The binder covered a surface of two parts: a helical face where exposed leucines lay among polar and charged side chains, and a neighboring glycine-rich turn flanked by aromatic residues. This surface belonged to the IprA winged helix-turn-helix domain-containing protein from Gammaproteobacteria, and the sequence used may represent a single domain. All structures were modeled, and the effects on binding are computed estimates that no experiment has tested.

Target sequence: MTSLLAYHTSYMVYRDDLVLQQRTYSVIRNQLLEMMLLSEETRQRVSILEYIQDRTLLSRSSILNVLSALKKGGYIAFARGGYLQNIVSLPEKF

Starting 82-residue minibinder: HSEEEELEELIQRIIDENIAEQISILEEMRKAVGDSDPELRDEIYEMWDELLDGSGSASVEEFMKLAEKFLKLAEKFAEKRQ

Predicted starting complex, target first:
């Protein structure tokens, strides 16, 4: 009984964390897509971090962790200094 | 989920929060420099890229090296603004 409860508790904590990560990514994905609707001139005047931080409740570190992973995976291209240059592809779930 | 894994996650969160603060400081430094010192601006951009690459993955040792580089750049920025 005790080990079964420990298993269910551990699974519920893991599942809830995974759901929160998916929601964080979804918010950032939507913001990146909105940035691509801006003119290139405007995109080069506001950093990705500043844009997302000003429009969401996400922490800076949460935003940067996702941006770092997207860059390393080749999903987005940055201009120098953290400006959005291009979106190569954005998976719906990350 | 072991206590060791929880400690490692806490350490990584602390590292990432410090990197995020350093990036925010770099963005303020960039605004202050603007186009007046292109070499310093380029150094700020390079540090920004290095910090971003460390976010989510830097070890303690890697973070300490990043922090040392950041502090040297911040000192250089302060000296040029006197």
């Amino acid at each position: 009984m005790t080990s079964l409860l420990a298993y269910h508790t551990s699974y519920m904590v893991y599942r809830d964390d995974l759901v929160l990560q998916q929601r964080t990514y979804s918010v950032i994905r939507n913001q990146l897509l909105e940035m691509m609707l801006l003119s290139e001139e405007t995109r080069q005047r506001v950093s990705i971090l500043e844009y997302i931080q000003d429009r969401t409740l996400l922490s800076r570190s949460s935003i940067l962790n996702v941006l770092s992973a997207l860059k390393k995976g080749g999903y987005i291209a940055f201009a120098r200094g953290g400006y959005l240059q291009n979106i190569v592809s954005l998976p719906e779930k990350f | 989920h072991s206590e060791e894994e929880e400690l490692e996650e806490l350490i990584q969160r602390i590292i990432d929060e410090n990197i995020a603060e350093q990036i925010s400081i770099l963005e303020e430094m960039r605004k202050a420099v603007g186009d007046s010192d292109p070499e310093l601006r380029d150094e700020i951009y390079e540090m920004w890229d290095e910090l971003l690459d460390g976010s989510g993955s830097a070890s303690v040792e890697e973070f300490m090296k990043l922090a040392e580089k950041f502090l040297k750049l911040a000192e250089k920025f302060a000296e040029k603004r006197q």

The binder's first helix ran past target S47, E50, R60, S61 and L64. Its second helix lay against target F78 and the turn from R80 to Y83, and the following loop reached target N65, S68 and K72. Each mutant was made from the running best and compared with it, and all edits refer to the binder.

## Mutant 1

E46Q/L52S was computed to be strongly unfavorable, with no reliable bound pose. Binder E46 had only grazed target R80, whereas binder L52 had packed against target L64, S68 and F78 and made a backbone hydrogen bond to S68. A small polar serine would leave this largely nonpolar site unfilled, making L52S the likelier cause, although the edits were not separated.

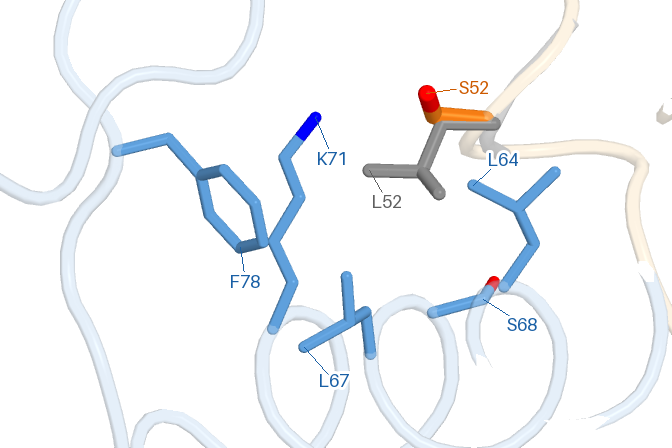
L52S overlaid on the earlier pose near target L64, S68 and F78, with the old side chain in gray, the new one in orange and target residues in blue. The close-ups each come from a single predicted structure, whose polar contacts are dashed; only those that persist from model to model count as bonds in the text.

## Mutant 2

The calculation for A20V/S55T was unfavorable. Binder V20 added target L64 to the alanine's contacts with R60 and S61, while binder T55 packed more widely than serine but lost its hydrogen bond to target N65. Despite new contacts along the second helix, binder D16 and G56 also released N65, and binder E21 lost its salt bridge to target R60. The branched side chains may have gained packing at the expense of polar bonds.

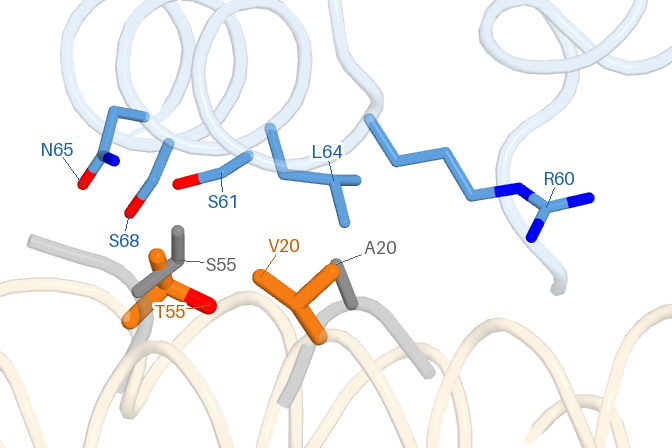
S55T and A20V with target R60, S61, L64, N65 and S68.

## Mutant 3

For S24D/D53Q the computed effect was highly unfavorable, and the complex could not be modeled with confidence. Binder S24 had hydrogen bonded to target R60, and binder D53 had formed a salt bridge with target K71 and a backbone hydrogen bond to K72. Neutral glutamine cannot preserve that charge pair, and aspartate, though complementary to arginine, may have fitted the serine's space poorly.

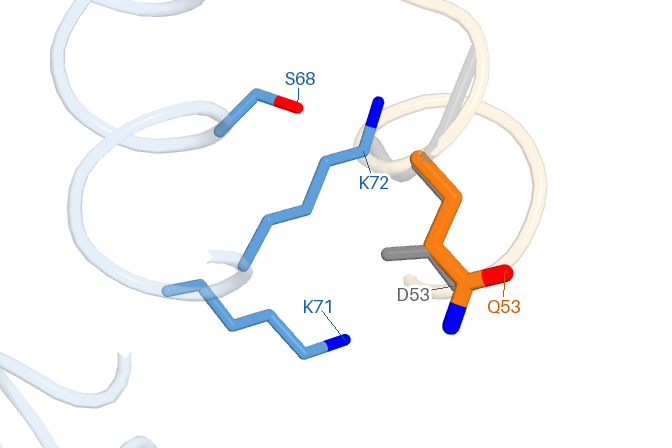
D53Q overlaid on the earlier pose beside target S68, K71 and K72.

## Mutant 4

A20R/L52A was computed to be very unfavorable and yielded no dependable pose. The small binder A20 had rested against target R60 and S61, where arginine would introduce both bulk and a like charge. Alanine at binder position 52 would meanwhile remove most of the packing on target L64 and F78. Either edit could have been sufficient.

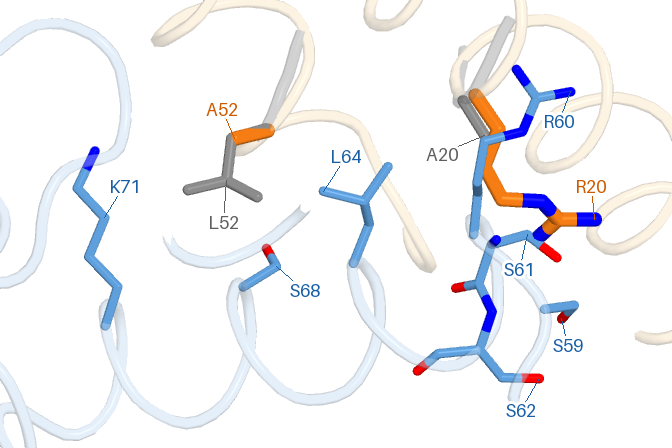
L52A and A20R overlaid on the earlier pose among target R60, S61, L64, S68 and K71.

## Mutant 5

A large unfavorable change was computed for D16K/E21W, whose placement on the target was uncertain. Binder D16 had hydrogen bonded to target N65, and binder E21 had paired with target R60. The edits removed two acids and added a base beside an already basic helix, which plausibly weakened the electrostatic match.

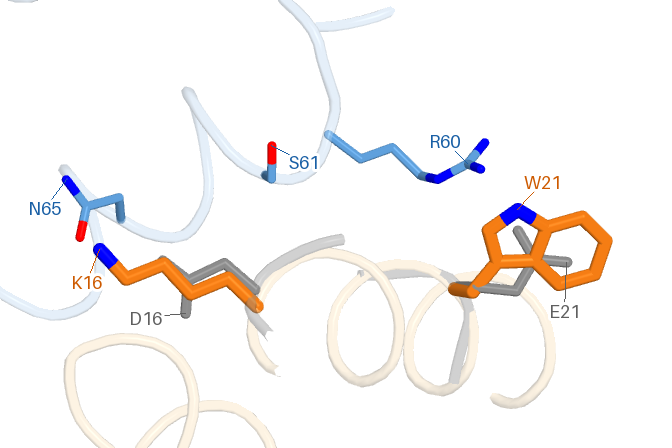
D16K and E21W with target R60, S61 and N65.

## Mutant 6

L52I/S55R proved strongly unfavorable in the calculation, leaving no trustworthy pose. Binder L52 and S55 had both packed on target L64, with the serine also hydrogen bonding to target N65 and S68. Isoleucine retains leucine's hydrophobicity but branches closer to the backbone, and arginine is far longer than serine, so either might have disrupted this close fit.

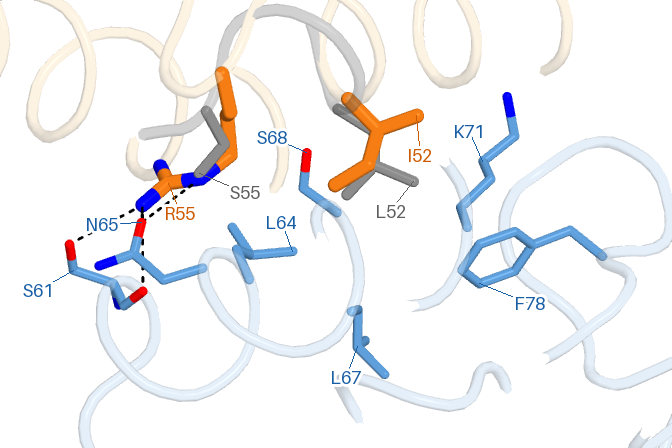
S55R and L52I with target L64, N65, S68 and F78.

## Mutant 7

E6L/S57T was computed to be favorable and became the running best. Binder position 6 had no persistent target contact before or after, and binder T57 kept the hydrogen bond that serine had made to target K72. These contacts did not explain the gain. Leucine may have stabilized the first helix, or threonine may have restrained the loop while preserving its hydroxyl.

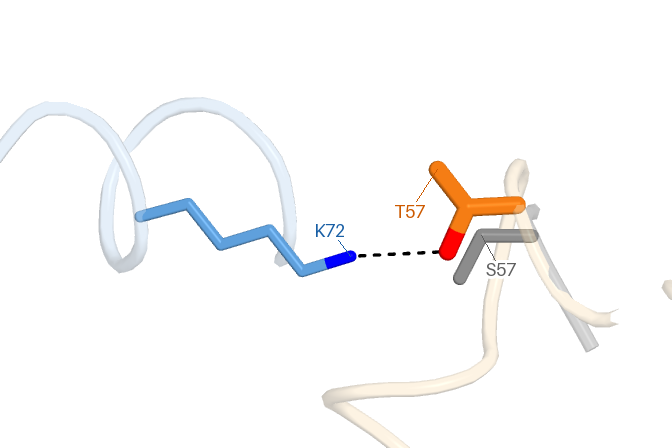
S57T beside target K72.

## Mutant 8

With D16E/L52F, the computed change was unfavorable. Binder E16 still hydrogen bonded to target N65, and binder F52 extended the leucine's packing to target L67 and K71. Binder R30 and D49 gained hydrogen bonds to the backbone of target G81, but binder S55 lost its contacts with target L64 and N65, and binder D53 its backbone bond to target K72. The larger ring may have displaced the adjoining loop.

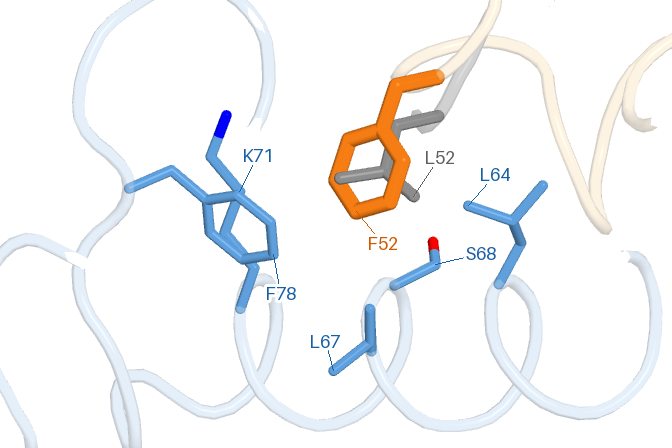
L52F among target L64, L67, S68, K71 and F78.

## Mutant 9

D16R/K31H had a markedly unfavorable computed effect. Binder R16 packed on target N65 without the aspartate's hydrogen bond, and binder H31 only brushed target E50, with which lysine had formed a salt bridge. Binder S55 and G56 also lost their bonds to N65. Histidine, being shorter and mostly neutral, was presumably a poor substitute for lysine, so polar contacts suffered at two separate sites.

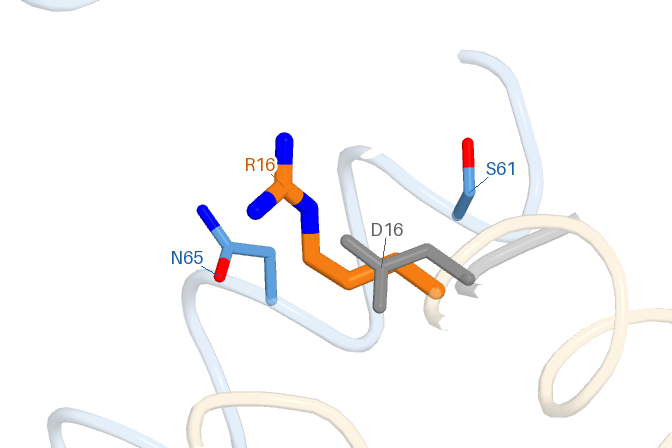
D16R beside target S61 and N65.

## Mutant 10

The loop edits G56P/T57N were computed to be highly unfavorable. Binder G56 had made a backbone hydrogen bond to target N65, whereas proline, which has no amide hydrogen, merely packed against it. Binder N57 did not maintain the threonine's bond to target K72, although the backbone of binder S55 acquired one. Binder L52 and S55 both lost packing on target L64, suggesting that the altered loop also unsettled the nonpolar contact.

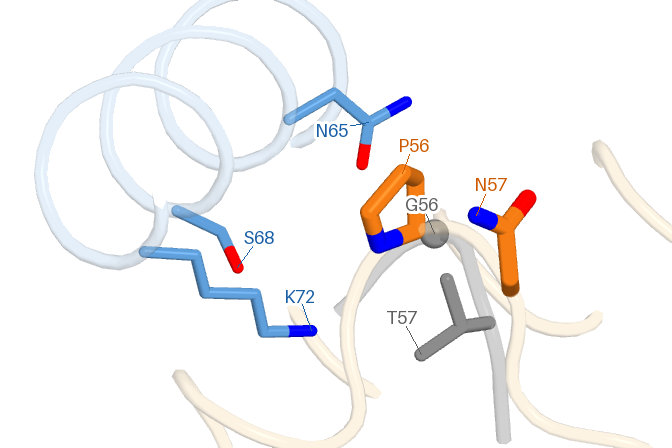
G56P and T57N with target N65, S68 and K72.

## Mutant 11

For E17A/R30I, the prediction was strongly unfavorable. Binder position 17 made only glancing contact with target S61 as either residue. Binder R30, which had hydrogen bonded to target G81 and Y83 at the start, only grazed Y83 in the running best, and isoleucine made no lasting contact. Such small differences did not account for the outcome, though the lost charges or the arginine's reach may have mattered.

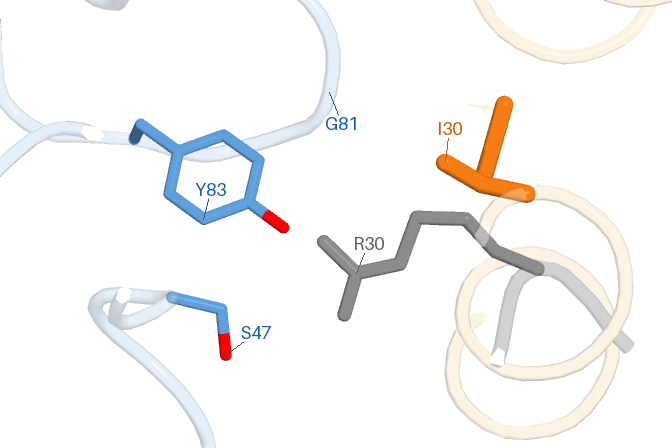
R30I near target S47, G81 and Y83.

## Mutant 12

E27R/D42H was computed to be severely unfavorable, and no convincing pose emerged. Binder E27 had hydrogen bonded to target S47, and binder D42 had formed a salt bridge with target R80. Arginine cannot stand in for a carboxylate as a hydrogen bond acceptor, and histidine offers R80 no negative charge, so both interactions were probably compromised.

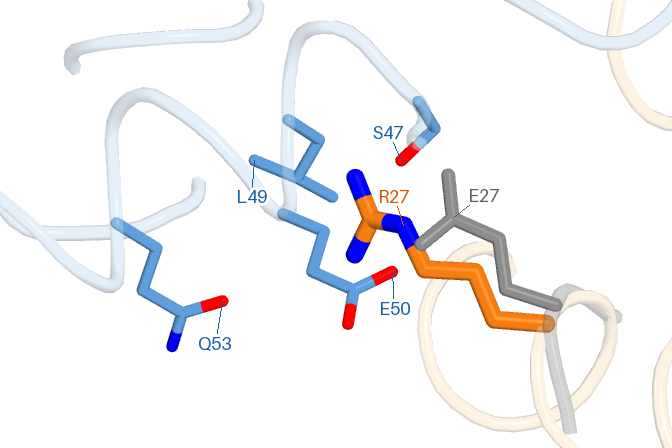
E27R overlaid on the earlier pose near target S47, L49 and E50.

## Mutant 13

A20G/Y45S was computed to be strongly favorable and was carried forward as the running best. Binder G20 replaced the alanine's packing on target R60 and S61 with a backbone hydrogen bond to R60. Binder S45 retained the tyrosine's contact with target R80 but not with G81. Binder R30 and D49 now both hydrogen bonded to the G81 backbone, and D49 also packed on R80. Smaller side chains may have let both helices settle closer, though neither edit could be credited alone.

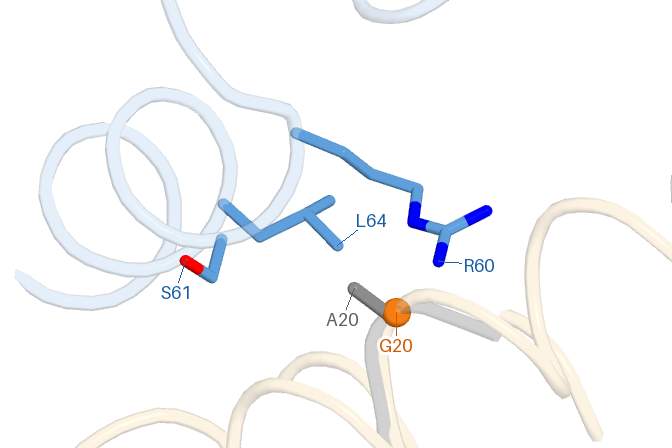
A20G beside target R60, S61 and L64.

## Mutant 14

The computed result for D16Q/S45Y was very unfavorable. Binder Q16 only skimmed target S61 and N65, losing the aspartate's hydrogen bond. The restored binder Y45 again packed on target R80 and G81, while the recently gained contacts of binder R30 and D49 disappeared. This was consistent with tyrosine crowding the turn, but D16Q could equally have contributed.

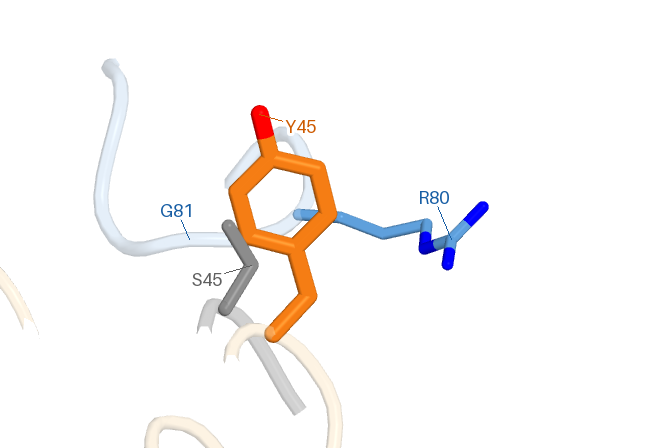
S45Y against target R80 and G81.

## Mutant 15

R30S/D49F was calculated to be unfavorable. Binder S30 retained none of the arginine's hydrogen bonds and packing with target G81 and Y83. Binder F49 exchanged the aspartate's R80 contact and G81 hydrogen bond for packing on target K71, F78 and G81. Binder S45 and W48 took up bonds to the G81 backbone, which may have softened the loss, but the added aromatic surface apparently did not make up for it.

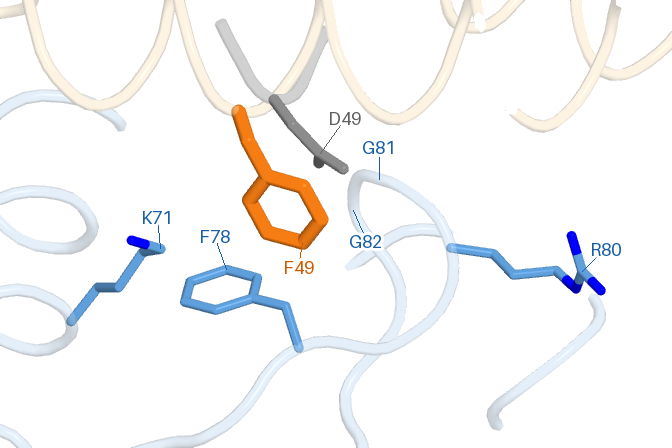
D49F among target K71, F78, R80 and G81.

## Mutant 16

S45D/W48I produced a large unfavorable shift in predicted binding. Binder D45 packed on target R80 and G81 but formed no salt bridge. Binder W48 had covered target F78, G81 and G82, whereas isoleucine reached only G81. Binder D16 and G20 also lost their hydrogen bonds, and binder L52 its packing on target L64. Glycines leave the backbone exposed, which probably suits a broad, flat indole better than a short branched chain.

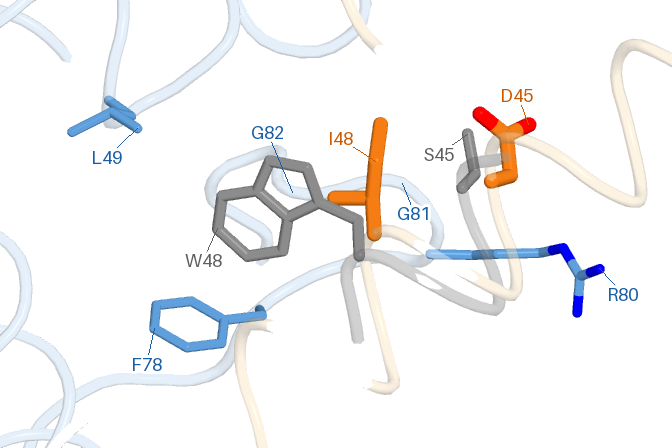
W48I and S45D with target F78, R80, G81 and G82.

## Mutant 17

I23V/R41I was computed to be roughly neutral and was not retained. Binder V23 kept the isoleucine's packing on target L64 and added target L49, while binder position 41 lost only a marginal contact with target Y83. Binder W48 gained packing on L64, and binder S24 lost its hydrogen bond to target R60. These modest changes may have offset one another.

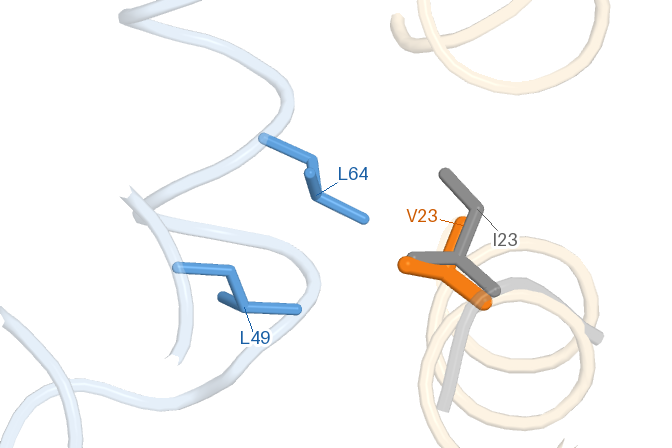
I23V with target L49 and L64.

## Mutant 18

E27H/L52F was computed to be strongly unfavorable. Binder H27 packed on target E50 in place of the glutamate's hydrogen bond to target S47, and the salt bridge from binder K31 to E50 was lost, as was the bond from binder D16 to target N65. Binder F52 again spread onto target L67 and K71, and binder D53 again lost its backbone bond to target K72. This repetition of mutant 8 suggested that phenylalanine disturbed its neighbor.

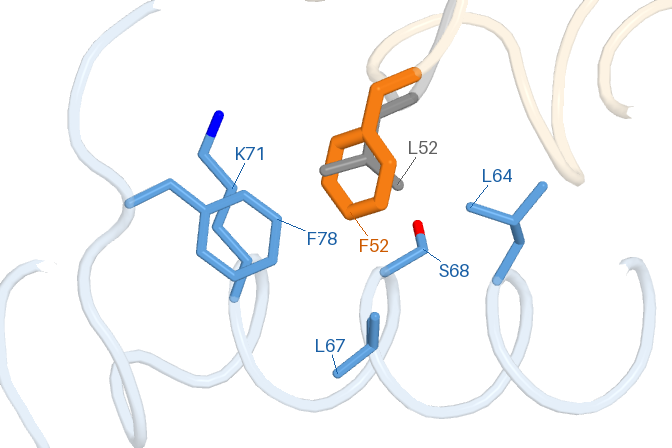
L52F with target L64, L67, S68, K71 and F78.

## The final design and the target's preferences

The best design overall was mutant 13, carrying E6L/A20G/Y45S/S57T. Its interface was modeled confidently, and its predicted binding was far more favorable than that of the starting design.

Final sequence: HSEEELLEELIQRIIDENIGEQISILEEMRKAVGDSDPELRDEISEMWDELLDGSGTASVEEFMKLAEKFLKLAEKFAEKRQ

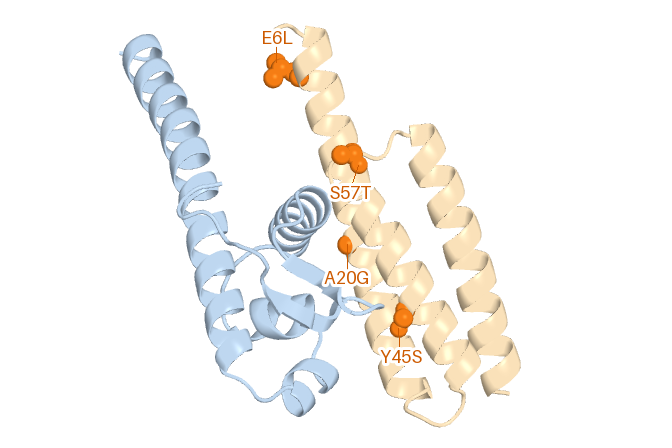
The final complex, with the target in pale blue, the binder in pale orange and side chains that differ from the start as orange spheres.

Because every mutant combined two edits, the preferences at single positions remained inferences. The predictions favored a nonpolar center, with binder L52 on target L64 and F78, binder W48 across target F78, G81 and G82, and isoleucine or valine at binder position 23. Every mutant that replaced L52 fared worse, whether the substitute was smaller, differently branched or aromatic.

Around this center, the models favored acids at binder positions 16, 27, 42 and 53, facing target N65, S47, R80 and K71 respectively, and binder K31 opposite target E50. Binder R30 and D49 bonded to the exposed backbone of target G81. Small residues were preferred where the chains approached closely: binder G20 and S24 at target R60, binder S45 at target R80, and the binder's S55, G56 and T57 loop along target N65, S68 and K72. The predictions argued against adding bulk at these close approaches, placing proline in the loop, putting positive charge near target R60, and trading established hydrogen bonds or salt bridges for extra packing.